Client: The target is peroxisomal protein 2 from Schizosaccharomyces pombe.

Target sequence: MTHNTMLQRFNGLLEPTHLYIVSVVAYSACNRPDKISGIAKEAMEHVGPSIYPKLREALVKSSPLVGFPRTINSLREMTTNIPPPFPDEFARAADADIDTGKRGKIYFEKTYGKVTQRVLRSMQSSSLDLANIALDYAYGKVLSFNEVVSPLETSLMIIAALVPQDVNPQLRGHLKGALNHGATKEQVMSARNIALEISKECGIQFKGDIETL

Starting antibody Fv: VH: EVQLVQSGAEVKKPGSSVKVSCKASGYHFSDHAISWVRQAPGQGLEWMGVIIPIGGAANYAQKFQGRVTITADESTSTAYMELSSLRSEDTAVYYCARDLIWGTEYFDYWGQGTLVTVSS VL: NFMLTQPHSVSESPGKTVTISCTRSSGSIADRYVQWYQQRPGSAPTTVIYEDNQRPSGVPDRFSGSIDSSSNSASLTISGLKTEDEADYYCQSRDSSNKEWVFGGGTKLTVL

Predicted starting complex, target first:
Amino acid sequence: MTHNTMLQRFNGLLEPTHLYIVSVVAYSACNRPDKISGIAKEAMEHVGPSIYPKLREALVKSSPLVGFPRTINSLREMTTNIPPPFPDEFARAADADIDTGKRGKIYFEKTYGKVTQRVLRSMQSSSLDLANIALDYAYGKVLSFNEVVSPLETSLMIIAALVPQDVNPQLRGHLKGALNHGATKEQVMSARNIALEISKECGIQFKGDIETL
Amino acid sequence: EVQLVQSGAEVKKPGSSVKVSCKASGYHFSDHAISWVRQAPGQGLEWMGVIIPIGGAANYAQKFQGRVTITADESTSTAYMELSSLRSEDTAVYYCARDLIWGTEYFDYWGQGTLVTVSS
Amino acid sequence: NFMLTQPHSVSESPGKTVTISCTRSSGSIADRYVQWYQQRPGSAPTTVIYEDNQRPSGVPDRFSGSIDSSSNSASLTISGLKTEDEADYYCQSRDSSNKEWVFGGGTKLTVL
């Protein structure tokens, strides 16, 4: 092992906060919750205790993509092995007073831009219920809440969640969507490459090449 | 590598039907749609319709509505275009193309084309 | 429900630059992405530009695409013309109803 820390291993690819968000979500998507606490400890040492609620929120936001079981196990590993530096609270408490469905639709439209309606119709052709759940729940309640993890950080997190799952159509949409949410091409490709390296370490088998910009 | 390989040339009489196949390889067939485009001799490209393999949803250009049927068989990774009530004007090269939906919209790979000749 | 209008033919000498226009008849050219396809005689079309101005892998950078909102048109520009560029070129965009693809009528490029 030539590198002991995520910062050393992925030197200069992303700023530390983005690197740690991408890393914890990629390992969570690979079903490696055992890696989460070590990364969270490193993140707190290099960024400070304020990163802990960001990592927790990034894992929570990943749940529509990664699935609840892996997300639950990843959060449990982090909280069991690292005392939270701040009390946990309902981050989305103020959402009770807003139209999260409209917020989610706007977020979805920003992600997909000119192809929004064709993507939506593609989901609807398979299941009207799934399309509604994606807009109302995944985008409305989860992804479009950006008080803790920004739209840019959310896009990098989504890339990290999707790469291990070998889902090139959705990944292609979110690689481009990250640009629409303010990520640079370099940030997008770094997030994708970090997640791919973590996936290979975790033994993920891919059917073909993973999408790029 | 992605490939779309079409069935061979056909000669048909007016009033009959033709069914052209398009076998896809090099990707997960259900990930992307397949569009059909034709080109009469000396003429331009004309979109006919599309199939989305999951769910078998097809959409047709208004011009061909009622005469064209586009289907897909995921088990063989093959799309089909059937054109009925053939006329001499239907003499053309028929292409399939992989039609991207997620995040972009264009035809990134084309089949080699299938000449259908309608003559009496 | 719109048409994409291209010049029927264009010609230019090797090494020079040519521009092929694609004018949208109604609605904005910027509403949906514009693609350009190249078709050499006897061959299937291939993509040379997608998403207004992007090149697929393997397409040389002398091919470029642009959008001009003021003329409601897209353009394909080919610099450093080579004899192998002699082909038919088609623009394409999505119908505003989101149900159909629309191709331009095609442009025959002659390299003399």

Consultant: All structures and binding changes here are computed rather than measured, reflecting how a structure prediction model rates each variant's interface.

Client: Numbering sequentially along the heavy chain (HC) and light chain (LC), what does LC A30D do?

Consultant: It ranks about the same, so the starting design remains the incumbent, the best so far. This CDR-L1 position hydrogen-bonds to target K114 through its backbone, which alanine and aspartate both can do. The added carboxylate forms no salt bridge with that lysine.

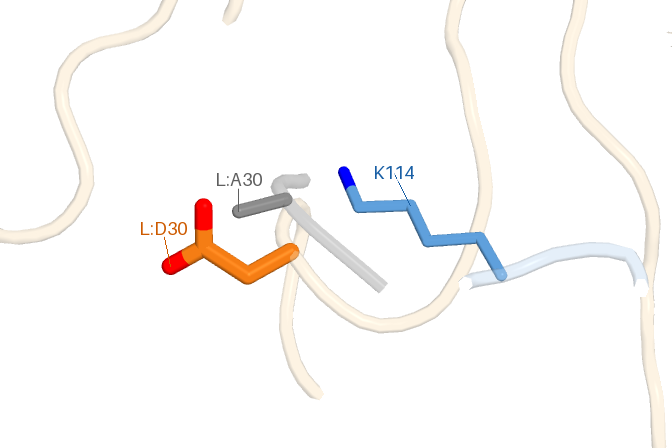
LC A30D beside target K114, with the old side chain gray, the new one orange and the target blue. These views use one predicted model apiece and draw its polar contacts as dashes; some don't hold up in repeat predictions, and the text doesn't count them.

Client: What about LC R94Y, in CDR-L3?

Consultant: This replacement is predicted to strengthen binding and joins the incumbent. The original arginine lies against target R118, putting positive charges close together. Tyrosine keeps the packing without the charge, so relief of repulsion is the likely benefit. Elsewhere, HC I101 reaches target V119, and LC K99 settles against target R121 despite their like charges.

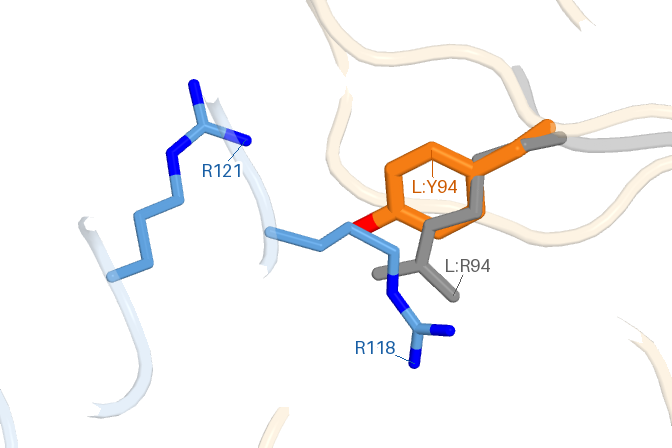
LC R94Y with target R118 and R121.

Client: And LC S96N, in the same loop?

Consultant: The ranking hardly moves, and serine stays. Its backbone hydrogen bond to target R121 gives way to one from asparagine, which also touches target Q117. LC Y94 gains a bond to target R121, but those from HC G103 to target K176 and LC R32 to target K114 disappear. Gains and losses may cancel.

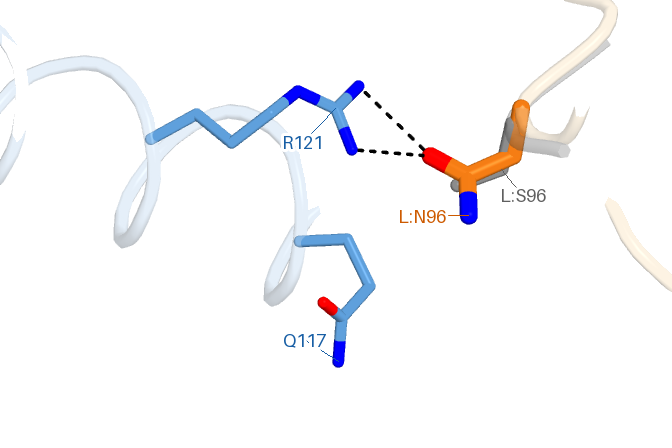
LC S96N with target Q117 and R121.

Client: How does HC I101W fare in CDR-H3?

Consultant: It ranks about level with the incumbent and is not kept. Isoleucine rests against target R118 and V119, whereas tryptophan meets target P169. HC D31 leaves that proline and hydrogen-bonds to target N168 and R172, while HC L100 loses its backbone bond to target R118. The contacts rearrange with no clear net benefit.

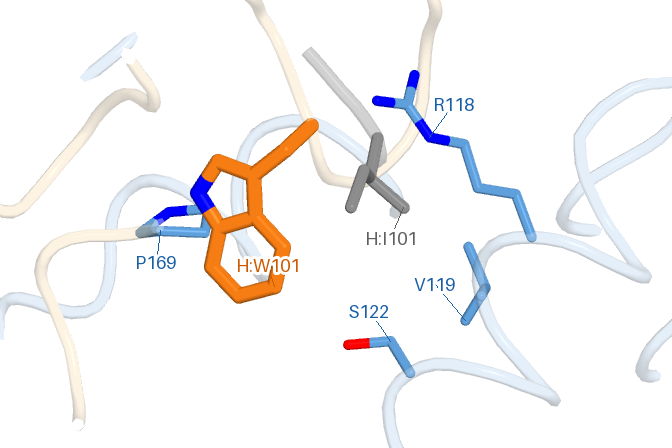
HC I101W with target R118, V119, S122 and P169.

Client: What happens with HC T104F?

Consultant: The variant ranks worse, so threonine stays. This CDR-H3 threonine only grazes target V115, R172 and K176, and phenylalanine packs against the latter two. However, HC W102 loses contact with target Y112, HC I101 with target V119, and HC H28 with target K207. In this background, the ring may gain its packing at the expense of the surrounding fit.

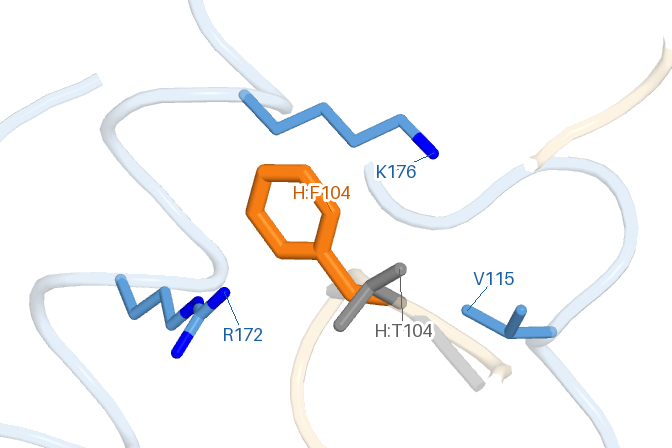
HC T104F with target V115, R172 and K176.

Client: What does HC I101Y give?

Consultant: A slightly better ranking, making it the incumbent. Tyrosine trades isoleucine's contacts with target R118 and V119 for target P169, and aromatic rings often sit well against proline. HC D31 bonds to target N168 and R172, and HC R98 no longer sits near that like-charged arginine. Tryptophan produces the same changes, though, so the contacts don't explain tyrosine's small edge.

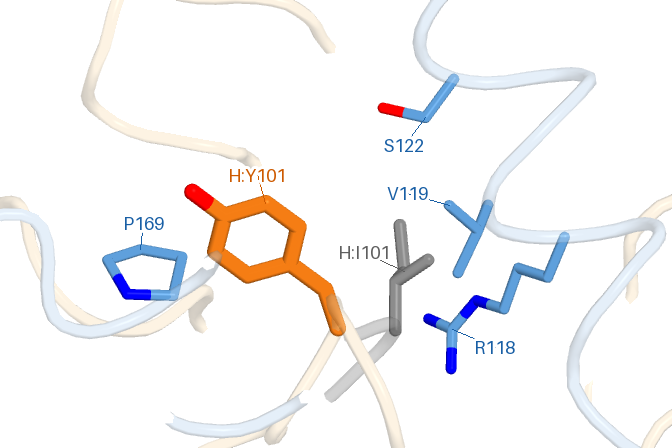
HC I101Y with target R118, V119, S122 and P169.

Client: How about HC H32Y + HC T104Y?

Consultant: Together they rank better, and both carry forward. In CDR-H1, histidine packs against and hydrogen-bonds to target R172; the longer tyrosine keeps the packing and bonds to target E211 instead. At HC 104, tyrosine extends threonine's contact with target K176 to include R172. HC W102 also regains target Y112, and the HC G103 backbone bonds to target K176. Neither replacement can take sole credit, especially as the similar phenylalanine at HC 104 ranks worse alone.

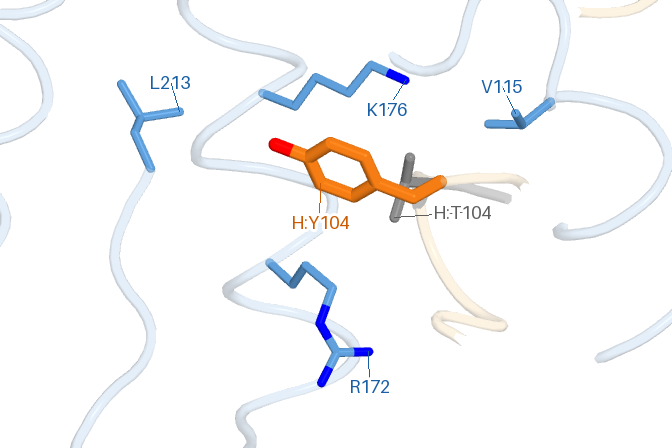
HC T104Y with target V115, R172, K176 and L213.

Client: What is the effect of HC E105N?

Consultant: It is predicted to weaken binding greatly and is dropped. The CDR-H3 glutamate lies against target V115, amid positively charged residues. Asparagine is shorter and neutral, so lost electrostatic attraction is a plausible cause. The variant cannot be placed reliably on the target, leaving its contacts unknown.

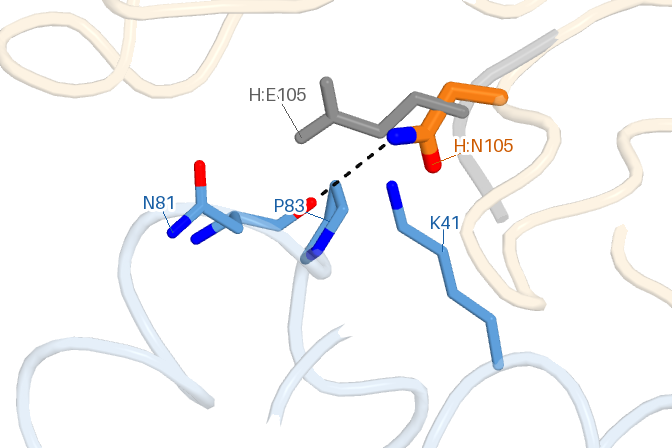
HC E105N with target K41, N81 and P83, the old binder superimposed on the new pose.

Client: And HC G103Y?

Consultant: It ranks far worse, and glycine stays. The incumbent's backbone hydrogen-bonds to target K176 here, while the variant has no dependable modelled position. Glycine may permit a bend in CDR-H3, or a close approach to the target, that a bulky ring prevents.

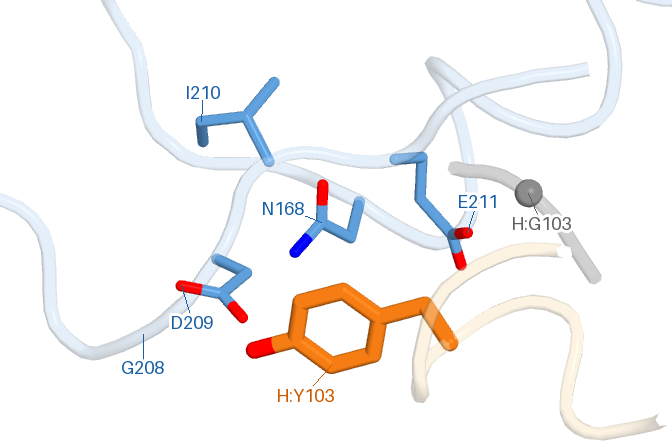
HC G103Y with target N168, G208, D209, I210 and E211, the old binder superimposed on the new pose.

Client: Where does HC E105S rank?

Consultant: Far worse than the incumbent, which is retained. Serine has neither glutamate's charge nor the length that brings it against target V115. The predicted complex is too uncertain to read contacts from, but as with asparagine, a neutral polar group seems a poor substitute for the acid.

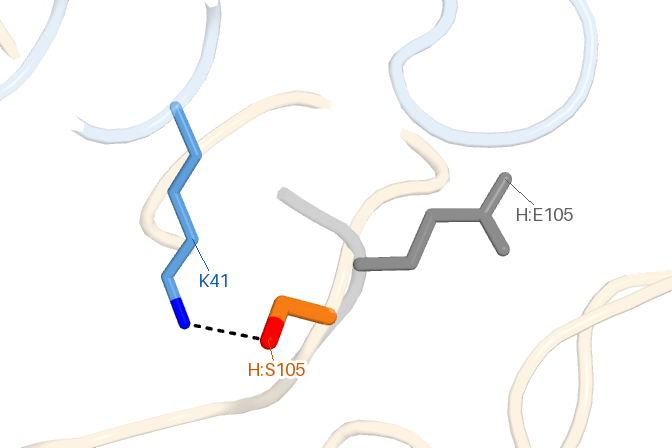
HC E105S with target K41, the old binder superimposed on the new pose.

Client: What about HC Y32H + LC Y33H?

Consultant: Predicted binding weakens sharply, so neither is kept. In the incumbent, HC Y32 engages target R172 and E211, and LC Y33 in CDR-L1 lies across target K114 and V115. Smaller, more polar histidines may cover these patches poorly. With no trustworthy placement and both changed at once, the loss cannot be assigned to either.

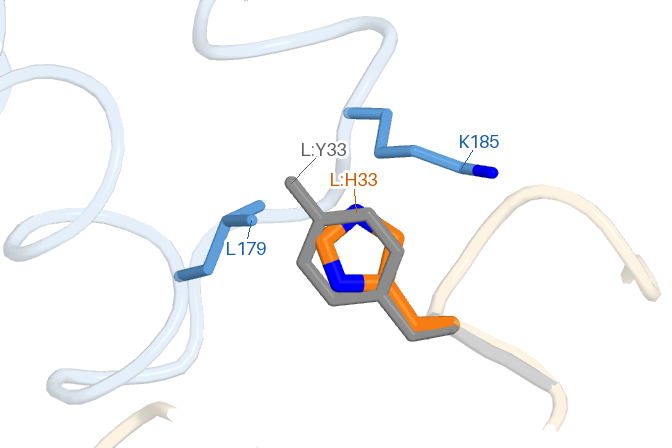
LC Y33H with target L179 and K185, the old binder superimposed on the new pose.

Client: How does HC E105D compare?

Consultant: It ranks slightly better and becomes the incumbent. Aspartate preserves the negative charge and the contact with target V115 on a shorter side chain. HC L100 gains a backbone bond to target R172, although LC R32 now approaches the like-charged target R118. Since asparagine is nearly the same size and fares far worse, charge appears to be the important property.

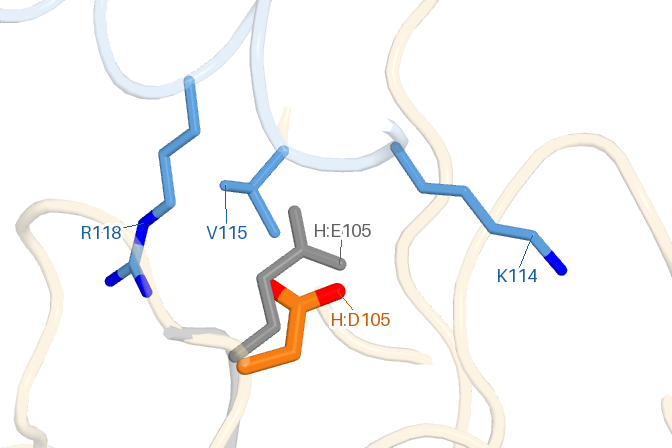
HC E105D with target K114, V115 and R118.

Client: What comes of HC H28E + HC L100D?

Consultant: The pair ranks worse and is set aside. At HC 28 in CDR-H1, glutamate touches target K207 just as histidine does. At HC 100 in CDR-H3, aspartate stays against target R172, exchanging leucine's backbone bond for a salt bridge. Despite some light-chain gains, HC W102 loses target M123 and HC Y104 loses target R172. That lost aromatic packing may outweigh the bridge, though neither replacement is isolated.

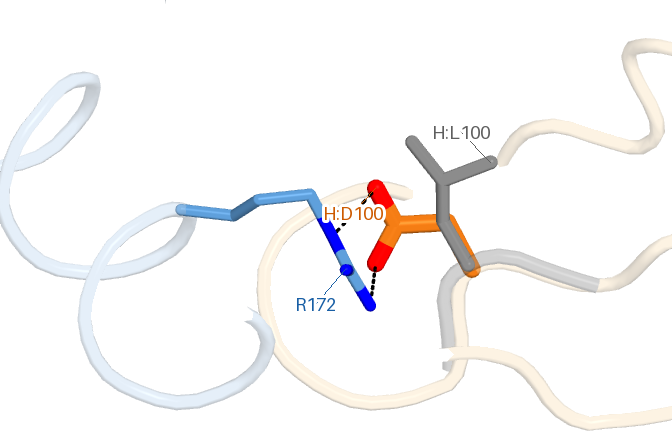
HC L100D with target R172.

Client: And HC H28R + LC R32H + LC K99H?

Consultant: This variant is predicted to strengthen binding, and all three enter the incumbent. HC R28 keeps histidine's contact with target K207, reaches target G208 and forms a salt bridge with target D166. In CDR-L1, LC R32H gives up packing against target V115 but removes a positive charge near target R118, leaving a histidine that merely brushes target K114 and Q117. In CDR-L3, LC H99 rests against target R121 as lysine does.

Target R118 also gains a salt bridge with HC D105 and packing from LC Y94 and LC W101. Better charge matching is a reasonable reading, but the credit belongs to the set.

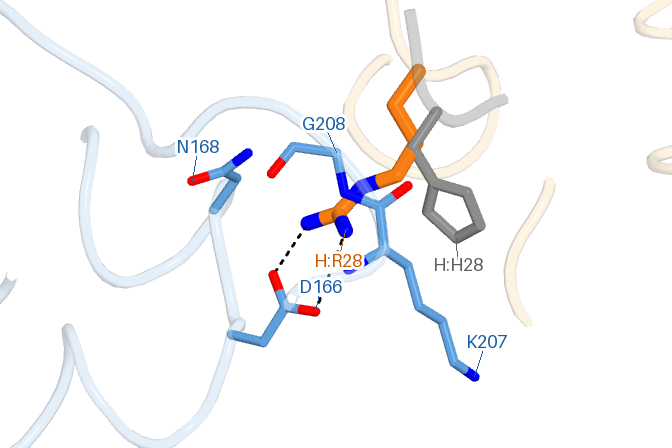
HC H28R with target D166, N168, K207 and G208.

Client: What does HC D31S do in CDR-H1?

Consultant: Predicted binding is essentially unchanged, and aspartate stays. Serine reproduces the packing and hydrogen bond with target N168 and the backbone bond to target R172, so the charge seems dispensable here. An added bond from HC R28 to the backbone of target D209 brings no evident advantage.

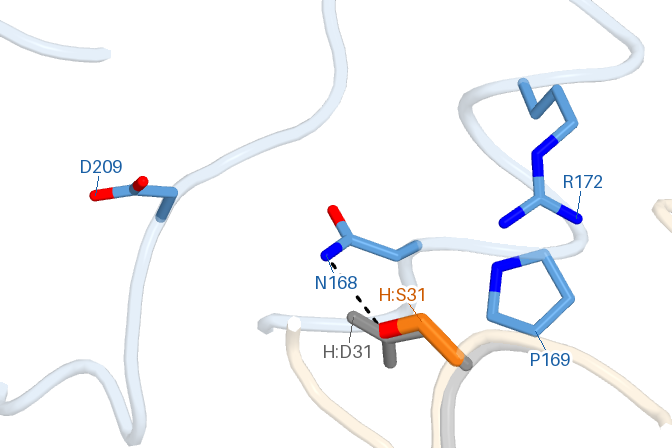
HC D31S with target N168, P169, R172 and D209.

Client: How about HC D105I?

Consultant: It ranks worse, so the incumbent stands. Isoleucine packs against target V115 and R118 but cannot form aspartate's salt bridge with the latter. HC N59 picks up target R121, while HC R28 loses target G208, LC Y94 loses target R118, and HC L100 loses its backbone bond to target R172. Hydrophobic contact apparently does not make up for the acid.

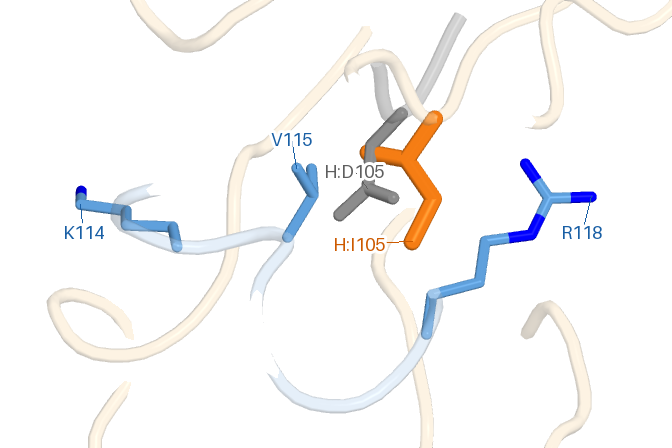
HC D105I with target K114, V115 and R118.

Client: Which design ranks best overall?

Consultant: The one carrying HC H28R + HC H32Y + HC I101Y + HC T104Y + HC E105D + LC R32H + LC R94Y + LC K99H. It ranks far better than the start, and its interface is predicted with confidence.

Its sequence: VH: EVQLVQSGAEVKKPGSSVKVSCKASGYRFSDYAISWVRQAPGQGLEWMGVIIPIGGAANYAQKFQGRVTITADESTSTAYMELSSLRSEDTAVYYCARDLYWGYDYFDYWGQGTLVTVSS VL: NFMLTQPHSVSESPGKTVTISCTRSSGSIADHYVQWYQQRPGSAPTTVIYEDNQRPSGVPDRFSGSIDSSSNSASLTISGLKTEDEADYYCQSYDSSNHEWVFGGGTKLTVL

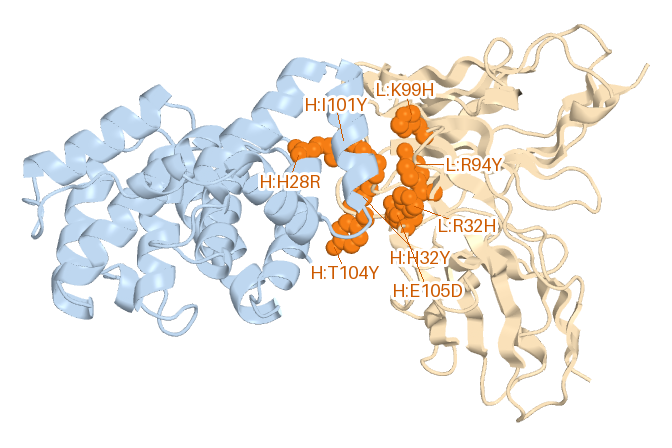
The whole final complex, with the target pale blue, the binder pale orange and side chains that differ from the start as orange spheres.

Client: What does this target want from a binder?

Consultant: The predictions favor aromatic packing and well-placed acids against a largely helical, positively charged surface. CDR-H3 is central. HC W102, never varied here, hydrogen-bonds to target Y112 and nestles among target V119, S122, M123, P169 and Q170. Around it, the preferences are tyrosine narrowly at HC 101, glycine at HC 103 and an acid at HC 105, with aspartate slightly ahead.

Target R118 is best surrounded by acids and rings: HC D99, HC D105, LC Y94 and LC W101. The unvaried LC E51 and LC D52 pair with target K176 and K114, respectively. Tyrosines at HC 32, HC 104 and LC 33, arginine at HC 28 and histidines at LC 32 and LC 99 have support only from combined replacements. LC 30, LC 96 and HC 31 tolerate the alternatives tried.

The predictions argue against positive charge beside target R118, a neutral residue at HC 105, bulk at HC 103, and new contacts that come at the cost of the packing around HC W102.